Designing a minibinder against MqsR

The target is the mRNA interferase MqsR from Coriobacteriia.

Target sequence: MIKKRRIPHYDLFLVKRLINEGRYFETKKSLRWLATHGYDQSIAKRIILSLDEAEFVESLPPPREGGTWADVYRCSYEDEEIEGTFYVKFILSEDMLVVVLMSCKEWGYGW

Starting binder: QDLYEIAENNPKARQAFRDFLRNLQRQMLAAARESDEDDEDDDEEDYDMILDIRAALRRIIRRASQ

Backbone model:
Amino acid sequence: MIKKRRIPHYDLFLVKRLINEGRYFETKKSLRWLATHGYDQSIAKRIILSLDEAEFVESLPPPREGGTWADVYRCSYEDEEIEGTFYVKFILSEDMLVVVLMSCKEWGYGW
Amino acid sequence: QDLYEIAENNPKARQAFRDFLRNLQRQMLAAARESDEDDEDDDEEDYDMILDIRAALRRIIRRASQ
């Protein structure tokens, strides 16, 4: 199995465009931190749309052969509802062109 | 590989898939509010869901093509 990588697997501009076109899905796990800490789930979408290329951390291999790589960002984010540094992990299903948010939580949570 | 292109060229398939994702998204939010924290370190369930979404899109395309 290939180790994690230091180069983004996905084009962030394409990712954001797909999200804005409604080709976007948030898993149960990706919403969990916000939900259990009393935040509105719409914040997750705002956070991923705010990502900057410089915030990229690593690309993680899929858990099984033939799966999809995931990109991880360390996002500094602030608005009227929330402020913090967030662990954001997502994939892009290239055959469906759907962005799937896999994680959105405070950086360091659950370590 | 080109499931996106096939679906986009069929208005019924495009809309049905959007409706499927919206409904699934509501289910995920409800589950997150009552979720079991034991799932935090294992992504396999999430990757299996991606496979389920793909299978649903294939079914939608087949139905729209009939």

All structures and binding effects described here come from computed predictions, not measurements.

1. Problem: What does S35E/D46L do to binding, relative to the starting parent? Solution: Binding is predicted to fall sharply, so the parent stays. Loop residue Glu35 trades hydrogen bonds with target Arg32 for a salt bridge to Lys28. In helix 3, Leu46 still touches target Met102 but cannot replace aspartate's salt bridge to Lys29, a plausible cost.

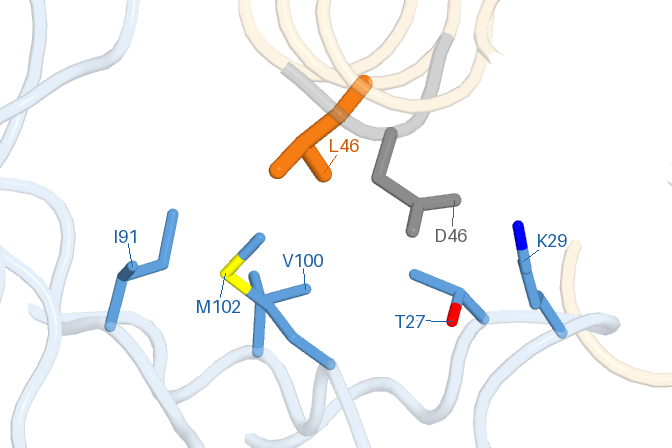
D46L near target Thr27, Lys29 and Met102, with the old side chain gray, the new one orange and target residues blue. Dashes in these pictures mark polar contacts in a single prediction; some don't hold up in repeat predictions, and the text doesn't count them.

2. Problem: Does A31E/M49Q affect binding? Solution: It seems to: predicted binding weakens greatly, and both edits are dropped. In helix 2, Glu31 loses alanine's contact with target Lys28. Gln49 hydrogen-bonds to that lysine's backbone but gives up methionine's hydrophobic contact with target Phe25.

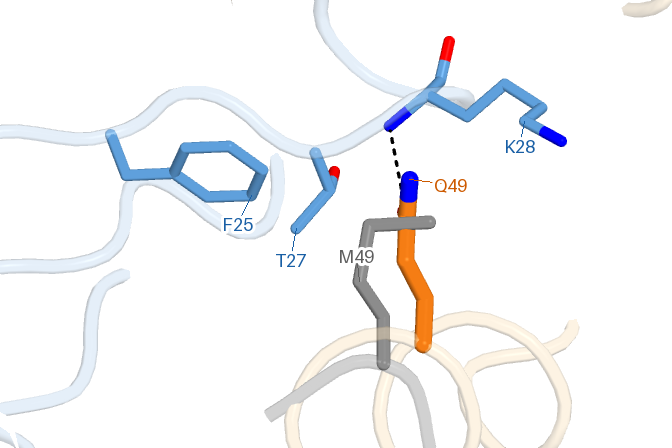
M49Q near target Phe25, Thr27 and Lys28.

3. Problem: Does L24F/Q25R/L57M hurt binding? Solution: No, it is predicted to help, and this mutant becomes the parent. Phe24 keeps leucine's contact with target Phe25, while Met57 reaches that ring as well as Met96. Arg25 exchanges contacts with target Phe25 and Glu26 for hydrogen bonds to the Gly22 and Tyr24 backbones. Fuller burial of the ring may help, though no edit is isolated.

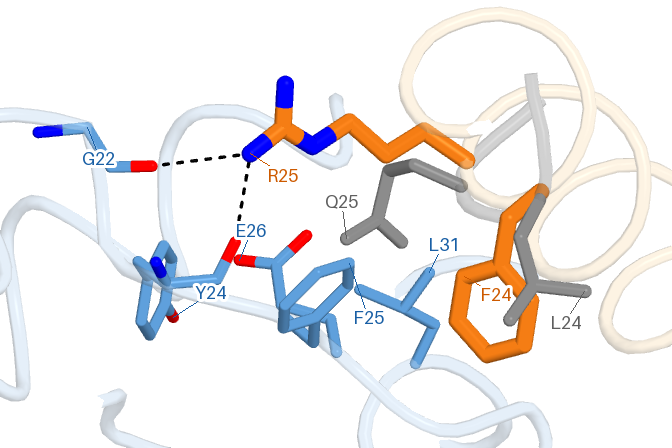
Q25R and L24F near target Gly22, Tyr24 and Phe25.

4. Problem: Is L3V/R33K/I53L worth making? Solution: Probably not; a large loss of binding is predicted, and the parent stands. Val3 keeps its backbone hydrogen bond to target Asp95 but lies against it less. Lys33 remains peripheral, and Leu53 still meets target Phe25 and Met96. Binder Phe20 leaves target Phe25, but these modest changes hardly explain the drop.

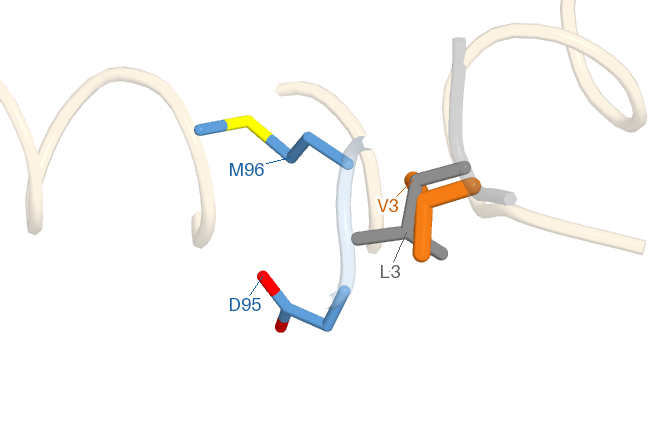
L3V near target Asp95 and Met96.

5. Problem: What is the binding consequence of F24V/R25Y/D43E? Solution: Predicted binding is greatly reduced, so the mutant is discarded. The smaller Val24 only grazes target Phe25, and Tyr25 abandons arginine's backbone hydrogen bonds for target Leu31 and Gln41. Glu43 keeps the salt bridge to target Lys89 but loses Lys29. The binder also shifts, obscuring each edit's share.

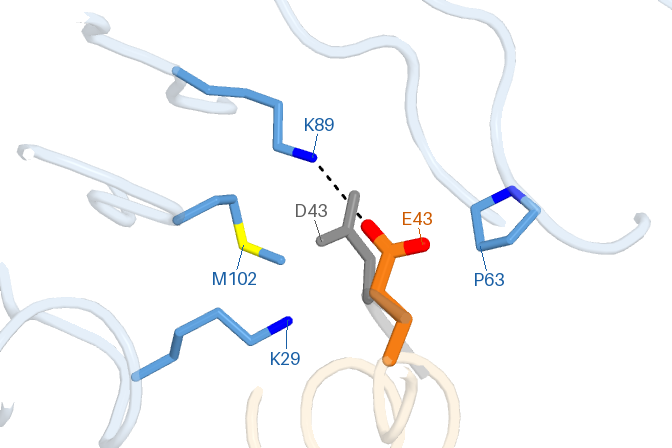
D43E near target Lys29, Lys89 and Met102.

6. Problem: Does D2V/L3E/I53V change binding? Solution: Apparently so: modelled binding weakens, and the parent is kept. Near the amino terminus, Val2 loses the salt bridge to target Arg23, while Glu3 puts a negative charge beside target Asp95, probably repelling it. The shorter Val53 reaches target Phe25 but no longer Met96.

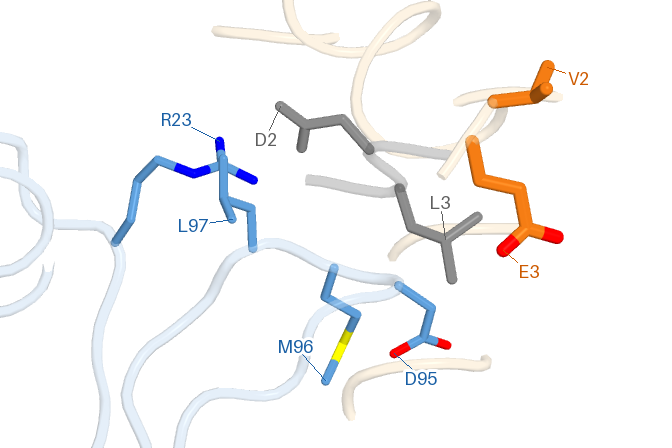
L3E and D2V near target Arg23, Asp95 and Met96.

7. Problem: Does R25K/M57F harm binding? Solution: Yes, severely in the prediction, so neither edit is kept. Lys25 hydrogen-bonds to the backbone of target Tyr24 but not Gly22; arginine's broader head may bridge the two better. Phe57 retains target Met96 but loses Phe25, which flexible methionine reached.

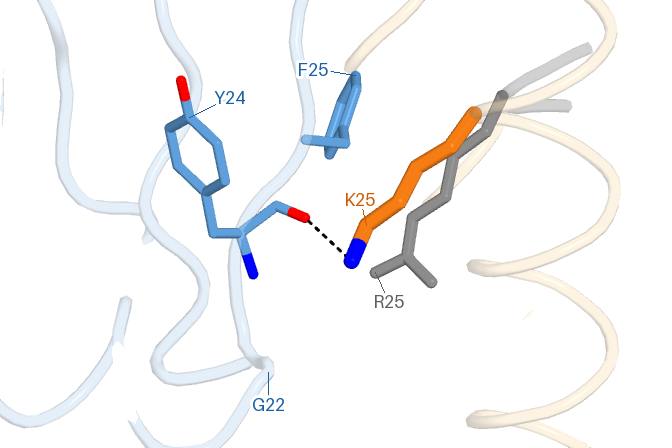
R25K near target Gly22, Tyr24 and Phe25.

8. Problem: Would L29F/E44W be worthwhile? Solution: Probably not; binding is expected to fall, and the parent stays. Phe29 extends from target Gln41 to Leu31, Ala35 and Asp40, and Trp44 adds target Arg64 to Pro63. Across the interface, however, binder Asp2 and Tyr4 lose polar bonds to target Arg23 and Gly22, perhaps offsetting the added surface.

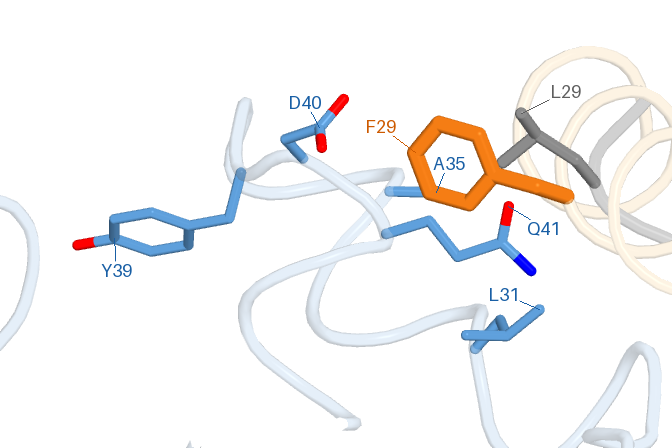
L29F near target Leu31, Ala35, Asp40 and Gln41.

9. Problem: How does D2E/D43S/D46E bear on binding? Solution: Much weaker binding is predicted, and the edits are dropped. Glu2 loses target Arg23, and neutral Ser43 forfeits salt bridges to target Lys29 and Lys89. Glu46 stays beside Lys29 without pairing with its charge. The binder shifts, and aspartate's shorter reach may matter at positions 2 and 46.

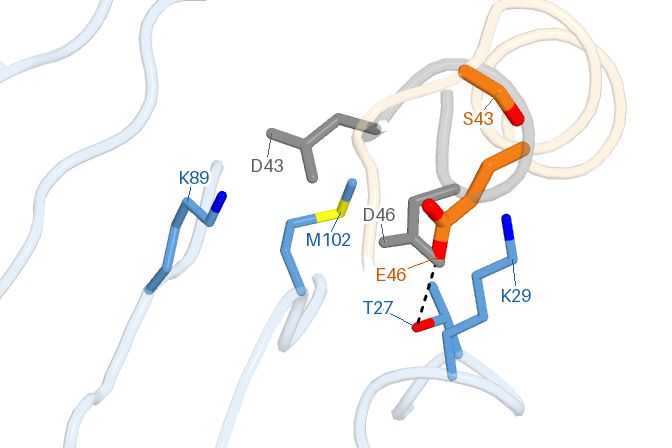
D46E and D43S near target Thr27, Lys29 and Lys89.

10. Problem: Does L3D/E44K/D46E alter binding? Solution: It seems to: predicted binding declines, leaving the parent in place. Asp3 loses the backbone hydrogen bond to target Asp95, and Lys44 brings a positive charge against target Arg64. Glu46 again misses the salt bridge to target Lys29, suggesting that charge alone is insufficient there.

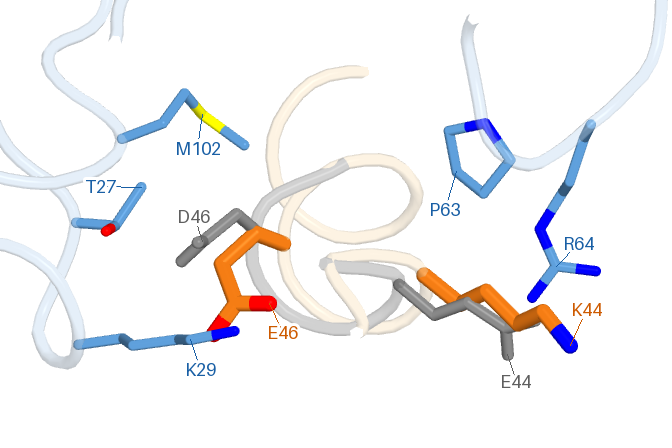
D46E and E44K near target Lys29, Pro63 and Arg64.

11. Problem: Does A31E/E37P hurt binding? Solution: No, a gain is predicted, and this mutant becomes the parent. Glu31 now forms a salt bridge with target Lys28, which it did not in mutant 2. Glu37 only brushed target Arg32, whereas Pro37 rests against Thr36 and makes a backbone hydrogen bond to Tyr109. Proline may steady this loop, but either edit could contribute.

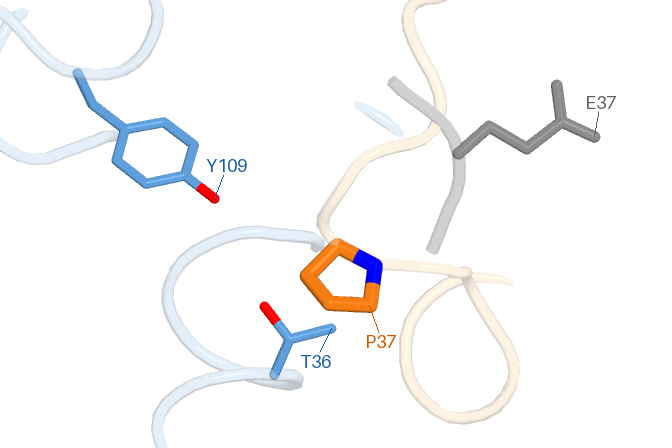
E37P near target Thr36 and Tyr109, with the old binder overlaid on the new pose.

12. Problem: Is A7I/M49Q worth trying? Solution: Probably not; modelled binding falls, so the parent remains. In helix 1, Ile7 makes no lasting target contact, like alanine before it. Gln49 keeps target Thr27 and again bonds to the Lys28 backbone. Both mutants carrying it fare worse, hinting that a hydrophobic side chain suits this position, though neither tests it alone.

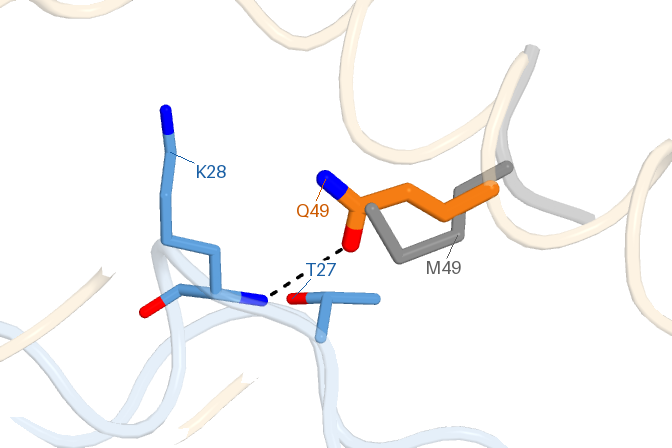
M49Q near target Thr27 and Lys28.

13. Problem: What does R18L/E45D mean for binding? Solution: Reduced binding is predicted, and neither edit is retained. Leu18 gains a contact with target Arg23 that arginine lacked. Asp45, however, loses glutamate's salt bridge to target Lys28, perhaps because it is too short. The binder also shifts, and its Asp2 releases Arg23.

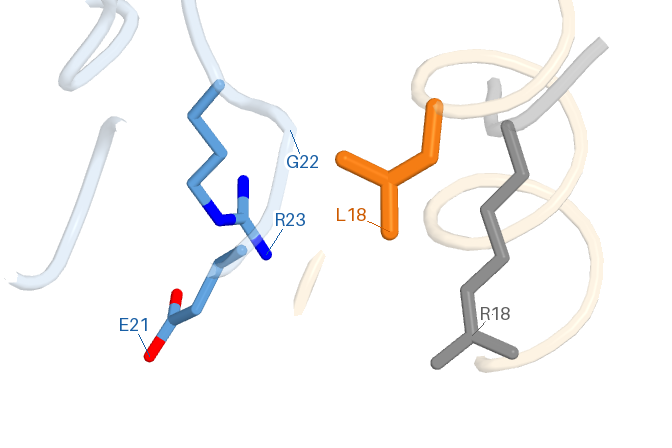
R18L near target Glu21, Gly22 and Arg23, with the old binder overlaid on the new pose.

14. Problem: Does F24N/M28Q influence binding? Solution: It appears to: predicted binding drops steeply, and the parent stands. Asn24 still touches target Phe25. Gln28 keeps target Thr27, adds Phe25 and Glu26, and hydrogen-bonds to the Lys28 backbone. Polar amides are probably poor substitutes for hydrophobic side chains around this aromatic ring.

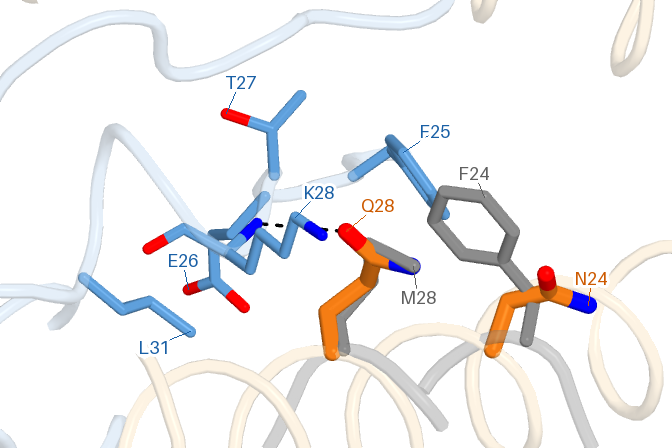
M28Q and F24N near target Phe25, Glu26, Thr27 and Lys28.

15. Problem: Does Y4R/A7I/D43F impair binding? Solution: Yes, a large loss is predicted, so the mutant is set aside. Arg4 bonds to the backbone of target Asp95 but surrenders tyrosine's contacts with Gly22, Arg23, Met96 and Val98. Ile7 now reaches target Leu97. Uncharged Phe43 loses the salt bridges to target Lys29 and Lys89, with little in return.

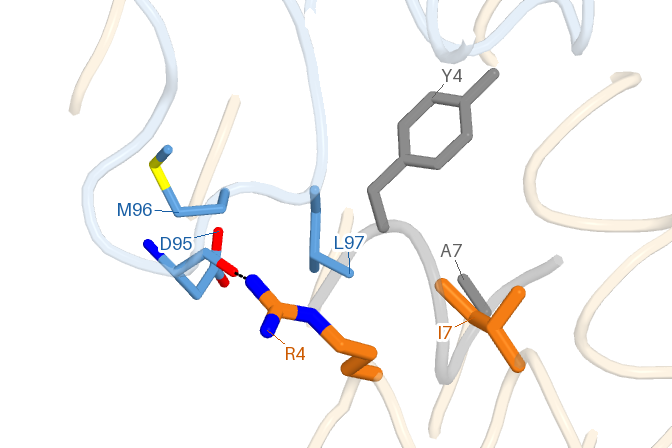
Y4R and A7I near target Asp95, Met96 and Leu97, with the old binder overlaid on the new pose.

16. Problem: Would D43F/D46A/I50T pay off? Solution: Probably not; binding is expected to fall sharply, and the parent is kept. In a shifted pose, Phe43 nestles among target Pro63, Trp69, Ile91 and their neighbours. Ala46 meets target Ile91, Val100 and Met102, while Thr50 trades Val100 for Ser93. This packing apparently cannot replace the lost salt bridges to target Lys29 and Lys89.

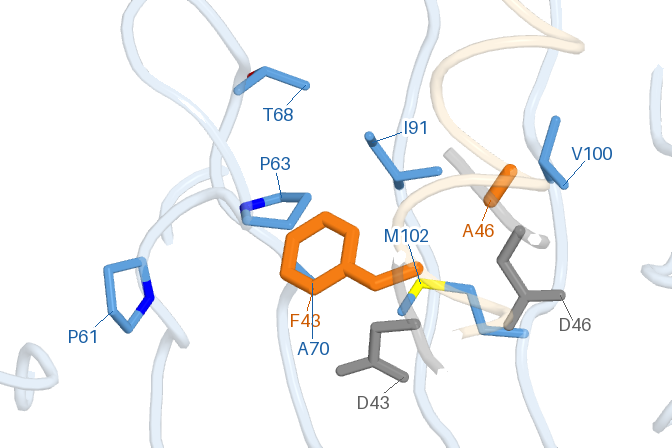
D43F and D46A near target Pro63, Ile91, Val100 and Met102.

17. Problem: What effect does E5N/M57I have on binding? Solution: Predicted binding is far weaker, and the edits are dropped. Asn5 loses only a glancing contact with target Arg23. Ile57 loses target Phe25 and scarcely reaches Met96. Leucine and phenylalanine at this position also missed Phe25, suggesting that methionine's long, unbranched chain fits best.

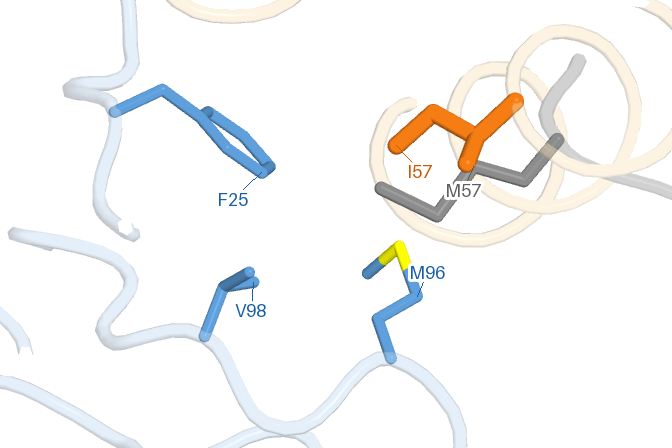
M57I near target Phe25, Met96 and Val98.

The best design overall is mutant 11, which carries L24F/Q25R/A31E/E37P/L57M. It is predicted to bind better than the starting design, with a confidently modelled interface.

Final binder: QDLYEIAENNPKARQAFRDFLRNFRRQMLAEARESDPDDEDDDEEDYDMILDIRAAMRRIIRRASQ

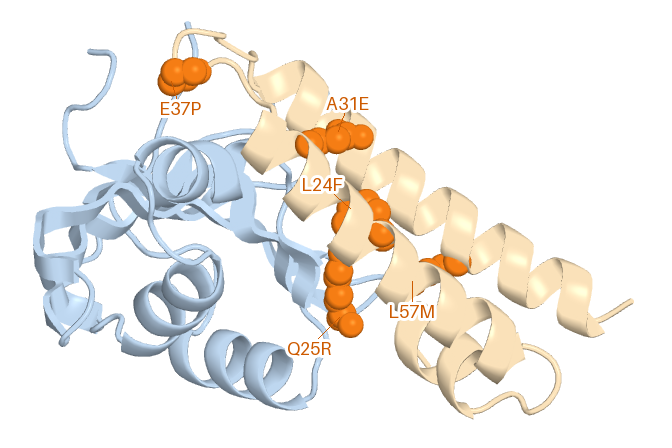
The final complex, with the target pale blue, the binder pale orange and side chains that differ from the start as orange spheres.

What does this target want? The predictions favor hydrophobic side chains around target Phe25 and Met96, notably binder Phe24, Ile53 and Met57, with Met28 and Met49 nearby and Ile50 against target Ile91 and Val100. They also favor acids of the right length facing the target's basic residues: Asp43 and Asp46 for Lys29, Asp43 also for Lys89, Glu31 and Glu45 for Lys28, and Asp2 for Arg23. Binder Leu3, Tyr4, Arg25 and Pro37 add hydrogen bonds involving the backbone.

Because edits came in groups, these preferences are inferences. The predictions argue against replacing binder Asp43 or Asp46, even with glutamate, putting small or polar residues at position 24, placing like charges beside target Asp95 or Arg64, and adding bulk at the expense of salt bridges.